The target is the bacterial Holliday junction resolvase RuvC.

Target sequence: MILGISTTKSAVVIAETKGAGDKFVITAIRPIPFQVRSGDDLAELLQSLITLFDRKSKGAGSVIALLKCSSGRFGSCLEAIKGEAMIELAALQRGLRVVKVAPQSLKKTLGCATDQKWRARAGELFNSDGKRPNWSKGAAGAVAVAFKVAGE

Starting binder sequence: QSAEERLERLERLALRIFMRSAMEYYLEDKKNAKSGDGDGDDGDKPISEAEFREFMEEALKEFRADLEALRQ

Predicted starting complex, target first:
Amino acid sequence: MILGISTTKSAVVIAETKGAGDKFVITAIRPIPFQVRSGDDLAELLQSLITLFDRKSKGAGSVIALLKCSSGRFGSCLEAIKGEAMIELAALQRGLRVVKVAPQSLKKTLGCATDQKWRARAGELFNSDGKRPNWSKGAAGAVAVAFKVAGE
Amino acid sequence: QSAEERLERLERLALRIFMRSAMEYYLEDKKNAKSGDGDGDDGDKPISEAEFREFMEEALKEFRADLEALRQ
């Protein structure tokens, strides 16, 4: 099982997936509400992640695929970096391997056409009917990063 | 190992992860500004190394305060 994770301003979005390539299946998309207003928010996030990882990591070889923030400005990623630290900490506490992925590497994996944005291509592959929840709010990234790590 | 010692180790580990991630983002931001492959426009000026160090001092101070909540 791969847990693909993408952090937005207001949520940590987790895609639960199985298989790879043509056998790749998305079994759930789960937003965890998250906004850093105080350390209590980080503590709540950490506990939610530990609880989720305990529940979902029963199989050997479970991996966390973490999509790095790509806002383009360092200062605007600070809250994402705090959230990512909680994700990595929770994974460490549960003995899960974390694979971090830069968003620009997704173009090749998804087979983007010339000048095609990777989010658009992910939609073609994994959300063609437009019905997946939170697609534009982190889920596309969570699914795409899981797909990349699953194929490795 | 006492519960307090475990929480102190957890805090140090969280800080180390945060610092490494921040350095990775800084280096990527610098590279993207040079290539022009960033997301924004006028807000994409790369920060200097001195500005990054100053920012990181404040960010680490803030994150340490945030992590006190883990001790409850």

All structures here are computed, and each verdict on binding comes from a prediction rather than a measurement.

## Positions 10, 62 and 63

What happens with L10Q, E62Q and F63Y, given that binder Leu10 touches target Leu89 and Gln93, Glu62 pairs with target Lys82, and Phe63 lies against target Leu42, Lys82 and Met86? Affinity is expected to fall, so the starting binder remains the working design. Gln10 hydrogen-bonds to target Gln93, but Gln62 loses the salt bridge and Tyr63 leaves target Met86. Either loss could outweigh the new bond.

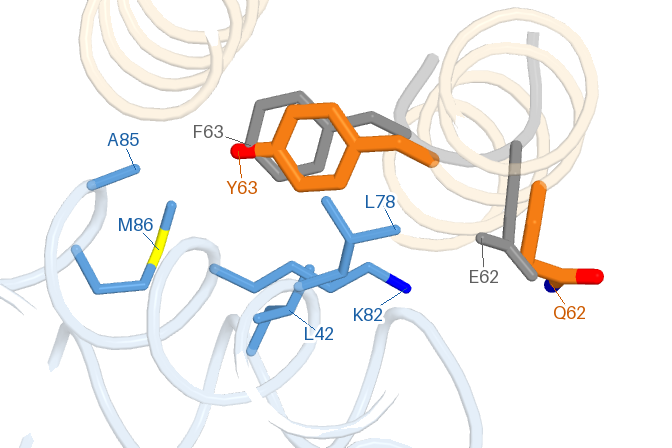
F63Y and E62Q near target Leu42, Lys82 and Met86, with old side chains gray, new ones orange and target residues blue. Throughout, dashed lines are the polar contacts of just the one model drawn; the text goes by what most predictions agree on, which may be fewer bonds.

## Position 21

Binder Ser21, in the first helix, only grazes target Ile81, Glu88 and Lys100, so what does S21L do? It is expected to enhance affinity and joins the working design. Leu21 settles against target Ile81, Glu84 and Ala85, while binder Tyr26 gains contact with target Phe74. The larger, nonpolar side chain probably fills space that serine leaves open.

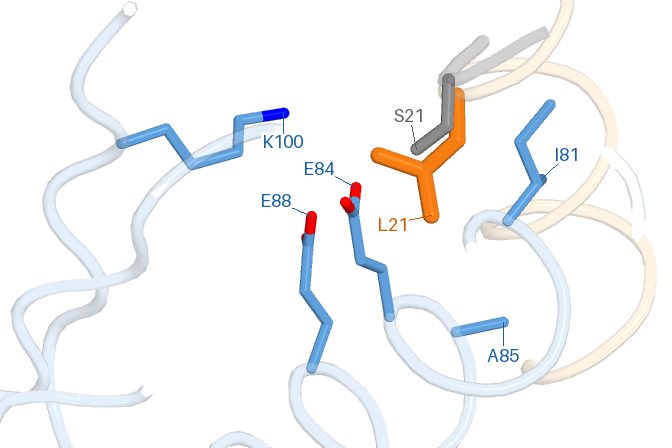
S21L beside target Ile81, Glu84 and Ala85.

## Position 17

How does I17F fare where binder Ile17 rests on target Ala85, Glu88 and Leu89? Predicted affinity drops, and isoleucine stays. The ring keeps those partners and adds target Leu92, but binder Tyr26 loses target Phe74. Extra bulk may alter how the helix sits, even while touching more of the target locally.

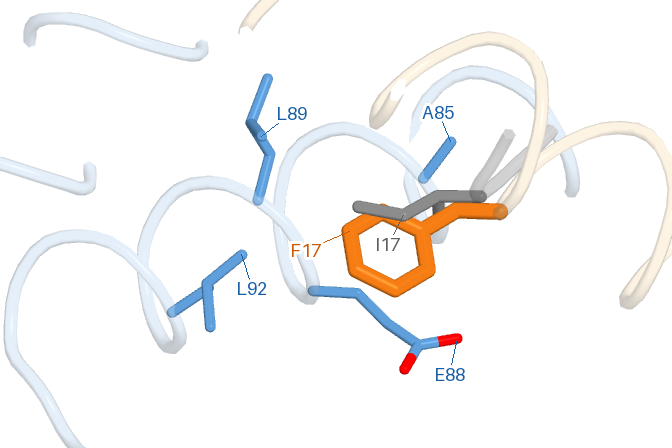
I17F with target Ala85, Glu88, Leu89 and Leu92.

## Positions 14 and 69

What follows from A14I and A69L, when binder Ala14 skims target Met86 and Leu89 and Ala69 sits against target Gly39? The pair is expected to reduce affinity sharply and is discarded. No reliable binding arrangement emerges. One or both sites may lack room for a larger side chain.

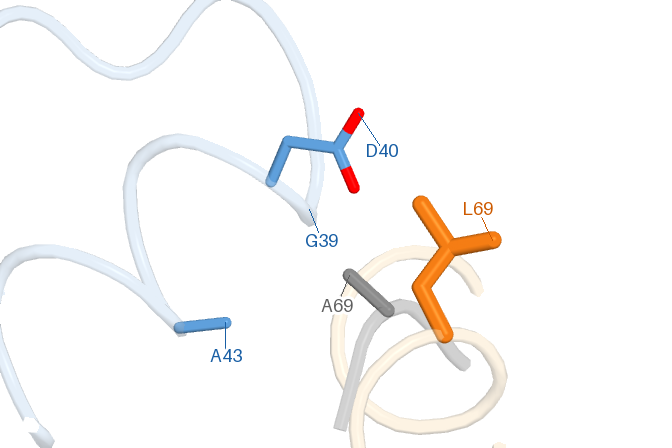
A69L near target Gly39, Asp40 and Ala43.

## Position 24

Binder Glu24 forms a salt bridge with target Lys100; what is the effect of E24V? Predicted affinity falls steeply, and glutamate is retained. The variant cannot be placed on the target with confidence. Losing the charge pair is a likely cause, although valine also suits a helix less well.

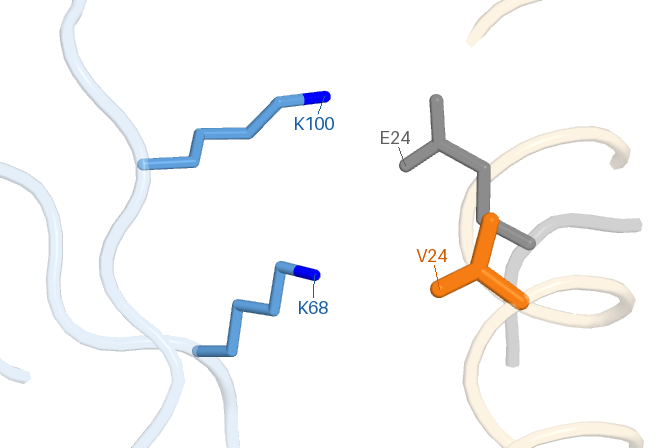
E24V near target Lys68 and Lys100.

## Positions 63 and 67

What do F63E and L67F do in the second helix, where binder Phe63 contacts target Leu42, Lys82 and Met86, and Leu67 brushes that same methionine? A large loss of affinity is expected, so neither is kept. The bound arrangement becomes uncertain. A charge in a largely nonpolar site is plausibly costly, but added bulk at 67 could contribute.

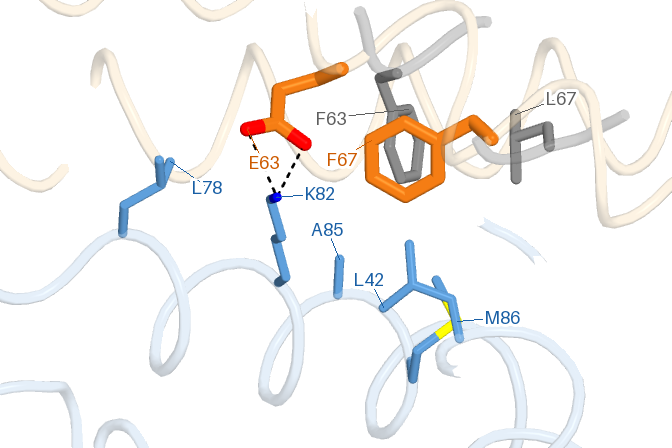
F63E and L67F with target Leu42, Lys82 and Met86.

## Position 45

In the binder's loop, Lys45 hardly reaches target Arg73, so how does K45Y turn out? It is expected to reduce affinity and is set aside. Tyr45 lies against that arginine and binder Glu28 pairs with target Lys68, while binder Tyr26 loses target Phe74. These contacts do not readily explain the decline.

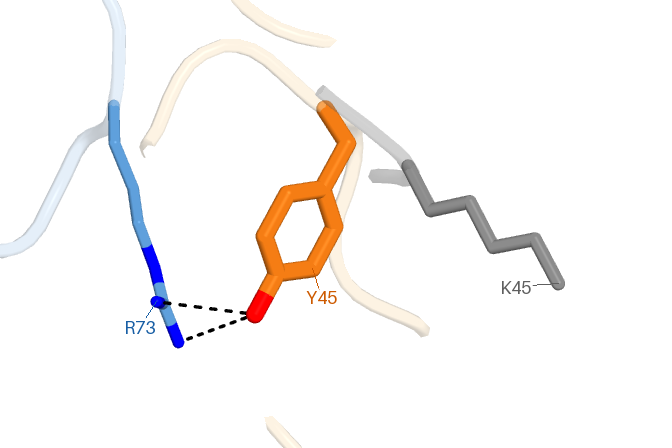
K45Y beside target Arg73.

## Positions 18, 22 and 56

Binder Phe18 covers target Leu78, Ile81 and Lys82, while Ala22 touches target Phe74 and Met56 grazes it. What comes of F18Y, A22M and M56G? Predicted affinity is about the same, and the working design stands. Tyr18 trades target Leu78 for Ala85, binder Met22 and Ala59 pick up that leucine, and Gly56 has no lasting contact. Gains and losses may cancel.

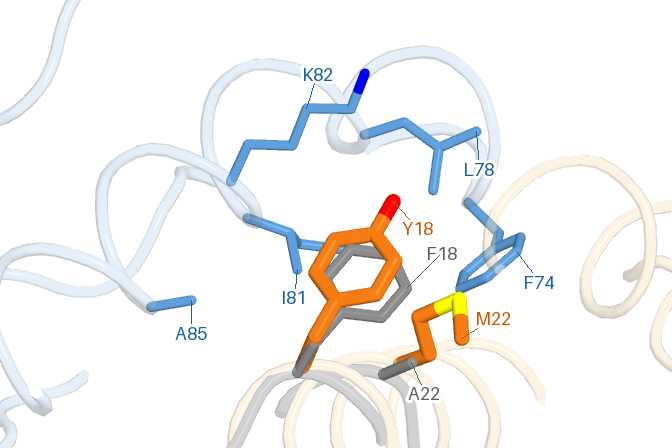
F18Y and A22M among target Phe74, Leu78, Ile81, Lys82 and Ala85.

## Position 22

What if A22E instead replaces the binder alanine facing target Phe74? Expected affinity is much lower, and the mutation is dropped. No dependable complex is predicted. Since methionine is tolerated here in the previous variant, charge beside the aromatic ring seems a likelier problem than size.

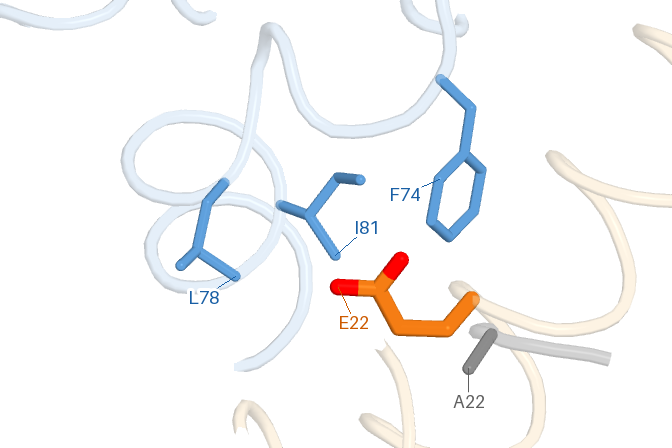
A22E near target Phe74, Leu78 and Ile81.

## Positions 25 and 55

Binder Tyr25 touches target Lys68, Cys69, Phe74, Cys77, Ile81 and Glu84, hydrogen-bonding to Glu84 and the Cys69 backbone. Binder Phe55 meets target Phe74 and Gly75. How do Y25W and F55Q fare? Together they are expected to enhance affinity, and both are carried forward.

Trp25 gives up those hydrogen bonds and lies against target Arg73, Phe74, Cys77 and Ile81. Target Phe74 keeps contact with binder Gln55 and exchanges binder Tyr26 for Ala59, which also reaches target Leu78. The broad indole may suit this junction of loop and helix, though neither mutation is tested alone.

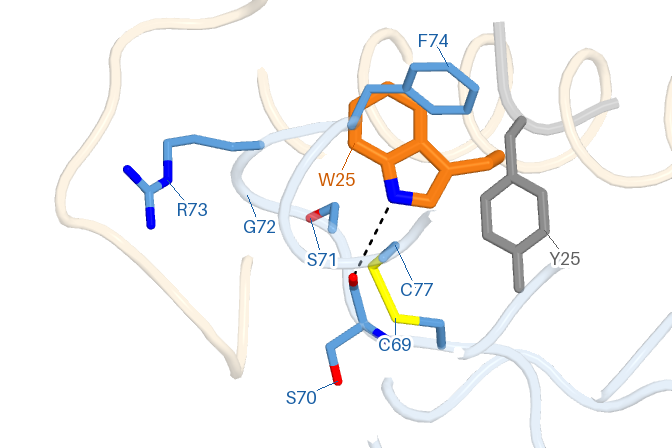
Y25W beside the target stretch from Cys69 to Phe74, and Cys77.

## Positions 13, 41 and 70

Binder Leu13 contacts target Leu89 and Leu92, loop residue Asp41 has no steady partner, and Leu70 touches target Ala43. What do L13M, D41E and L70V bring? Predicted affinity declines, and none is adopted. Met13 keeps the same partners, Glu41 skims target Gly72 and Arg119, and Val70 adds target Gly39. However, binder Asp66 and Ala69 lose that glycine and Phe63 loses target Met86, suggesting a less snug second helix.

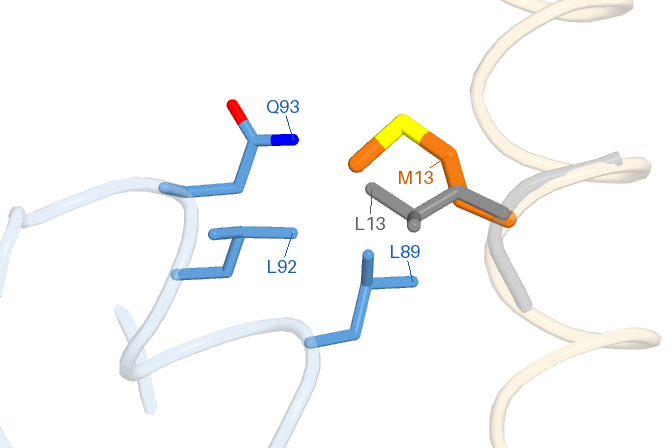
L13M with target Leu89, Leu92 and Gln93.

## Positions 17, 24 and 29

What about I17L, E24R and D29E, when binder Ile17 rests on target Ala85, Glu88 and Leu89, Glu24 now bridges target Lys68 and Lys100, and Asp29 brushes target Gly72? The variant is expected to reduce affinity greatly and is rejected. Its placement is unresolved. Arginine facing two lysines probably brings repulsion, consistent with E24V, but the other mutations may share responsibility.

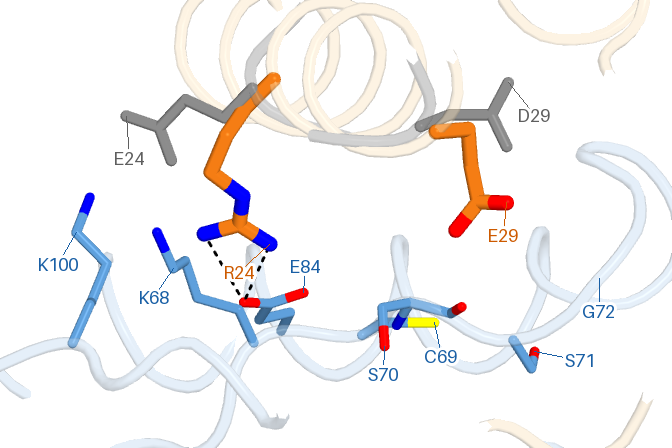
E24R and D29E near target Lys68, Gly72 and Lys100.

## Position 39

Does D39A matter, given that binder Asp39 makes only glancing contact with target Ser70, Lys117, Trp118 and Arg119? Expected affinity is essentially unchanged, and aspartate stays. Ala39 merely grazes target Ser70, so this loop position seems to contribute little.

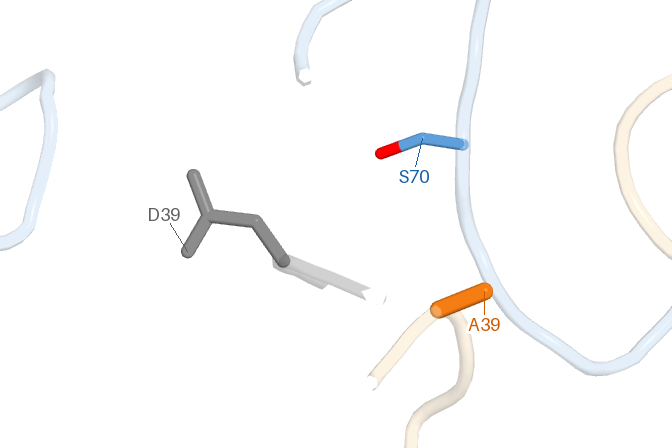
D39A near target Ser70, with the old binder laid onto the new pose.

## Positions 13, 29 and 70

Binder Leu13 lies on target Leu89 and Leu92, Asp29 skims target Gly72, and Leu70 meets target Ala43. Where do L13A, D29Q and L70F lead? Predicted affinity rises, and all three enter the working design.

Ala13 largely withdraws from its partners, Gln29 hydrogen-bonds to the backbone of target Ser70, and Phe70 spreads over target Leu42, Ala43, Leu46 and Met86. Fuller coverage of this nonpolar patch and the new bond may both help, but their shares cannot be separated.

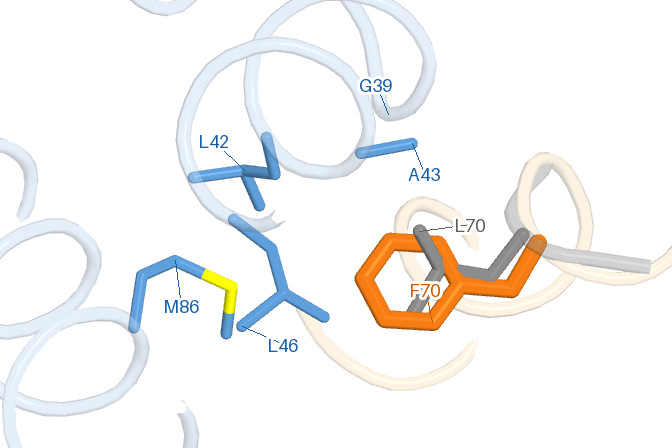
L70F among target Leu42, Ala43, Leu46 and Met86.

## Position 66

What does D66V do where binder Asp66 touches target Gly39 and Leu42 and pairs with target Lys82? It is expected to reduce affinity severely, so aspartate remains. Val66 keeps only target Leu42, and the binder shifts. Despite new contacts with target Ser38 and Ala85, binder Ala22 loses target Phe74, Glu24 its bridge to target Lys100, and Trp25 a hydrogen bond to the target Ser71 backbone. The charge pair at 66 may help align the whole binder.

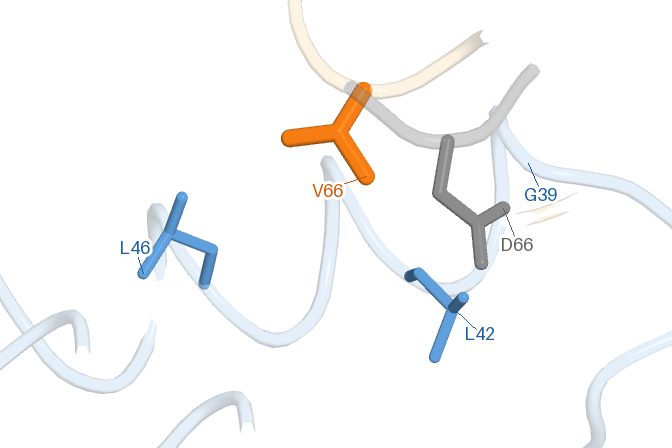
D66V near target Gly39, Leu42 and Leu46, with the old binder laid onto the new pose.

## Positions 10 and 28

With binder Leu10 against target Leu89 and Glu28 just reaching target Ala102 and Gln104, how do L10K and E28K perform? Lower affinity is expected, and both are left behind. Lys10 only brushes target Leu46, Leu89 and Gln93, while Lys28 remains peripheral. Lost nonpolar packing is a plausible cause, though the added positive charge may also matter.

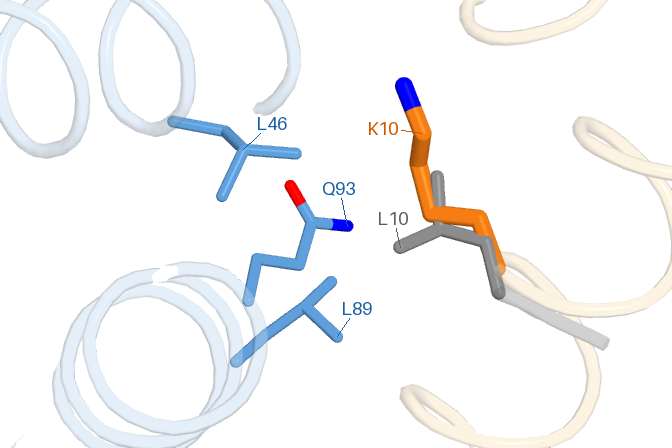
L10K with target Leu46, Leu89 and Gln93.

## Positions 14, 28 and 66

Binder Ala14 grazes target Leu89, Glu28 skims target Ala102 and Gln104, and Asp66 contacts target Gly39, Leu42 and Lys82. What results from A14S, E28I and D66E? Predicted affinity plunges, and the working design is unchanged. There is no trustworthy pose to inspect. Glutamate keeps the charge at 66 but may be too long, or serine may suit the nonpolar surroundings of 14 poorly.

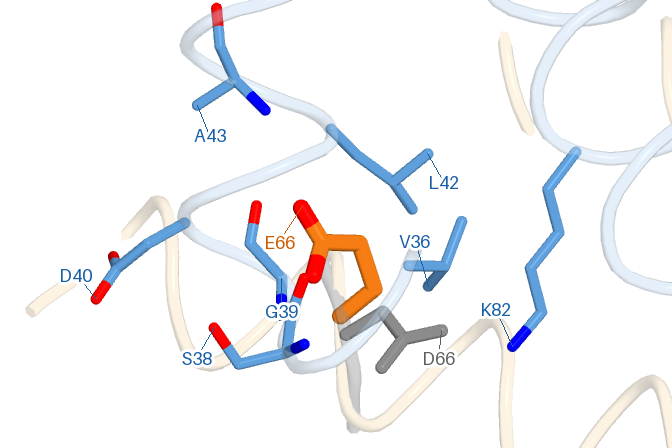
D66E near target Gly39, Leu42 and Lys82, with the variant laid onto the earlier design's pose.

## Positions 20 and 28

Binder Arg20 pairs with target Glu88 but sits near the like-charged target Lys100, while Glu28 lightly touches target Ala102 and Gln104. What do R20Q and E28I change? Expected affinity holds roughly level, and neither is kept. Ile28 rests on target Lys68 and Ala102, and the backbone of binder Leu21 hydrogen-bonds to that lysine. Gln20 forms no salt bridge and binder Glu24 loses its bridge to target Lys68, perhaps offsetting the gains.

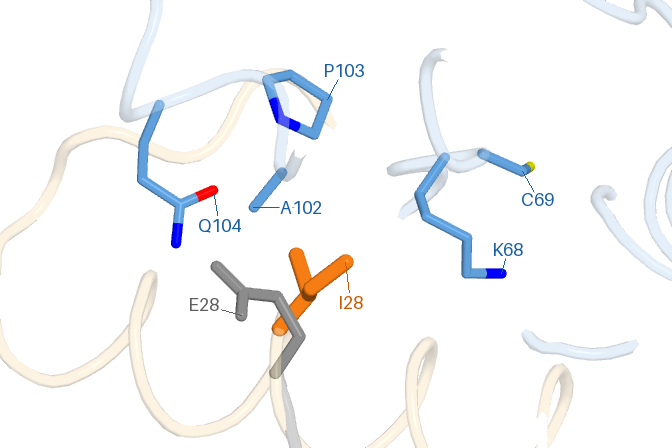
E28I beside target Lys68, Ala102 and Gln104.

## Position 18

How does F18E affect the site where binder Phe18 covers target Leu78, Ile81 and Lys82? It is expected to reduce affinity drastically, so phenylalanine stays. Glu18 scarcely reaches those residues, and binder Glu24 loses its bridge to target Lys68, although binder Asp42 gains target Gly72. With tyrosine tolerated in an earlier combination, the site appears to need a broad, uncharged side chain.

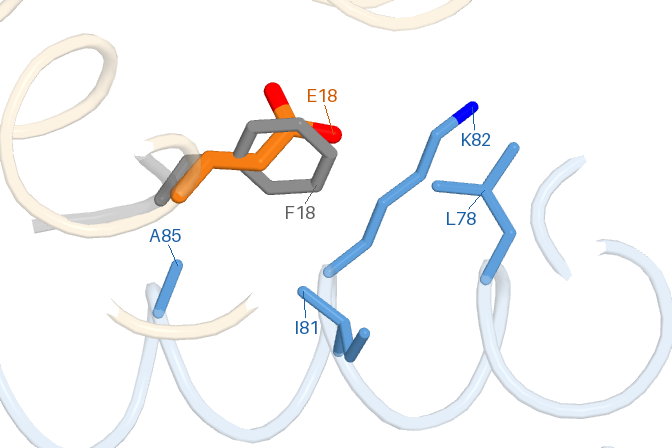
F18E with target Leu78, Ile81, Lys82 and Ala85.

## What the predictions favor

The best design carries L13A, S21L, Y25W, D29Q, F55Q and L70F, and is expected to have far higher affinity than the start, with a confidently predicted interface.

Final binder sequence: QSAEERLERLERAALRIFMRLAMEWYLEQKKNAKSGDGDGDDGDKPISEAEFREQMEEALKEFRADLEAFRQ

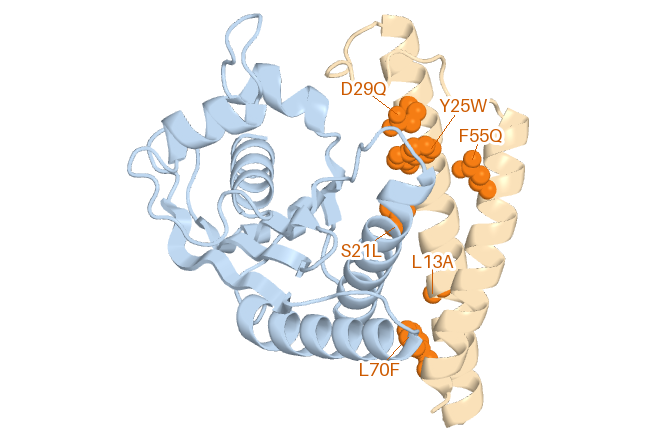
The final complex, with the target pale blue, the binder pale orange and side chains that differ from the start as orange spheres.

The predictions favor a nonpolar binder face along the target helix from Phe74 to Leu89, built from binder Leu10, Ile17, Phe18, Leu21, Ala22 and Trp25. On the binder's second helix, Phe52, Gln55 and Ala59 meet target Phe74, while aromatic Phe63 and Phe70 cover the patch around target Leu42 and Met86. Only Leu21 shows its benefit in isolation; Trp25, Phe70 and the hydrogen-bonding Gln29 arrive in combinations.

Around this core, the predictions favor acidic binder residues facing target lysines: Glu24 for Lys68 and Lys100, and Glu62 and Asp66 for Lys82. They disfavor valine at binder positions 24 or 66, glutamate at 18 or 22, phenylalanine at 17 and tyrosine at 45. Less certainly, combined mutations argue for keeping binder positions 14 and 69 as alanine and 10 and 63 nonpolar.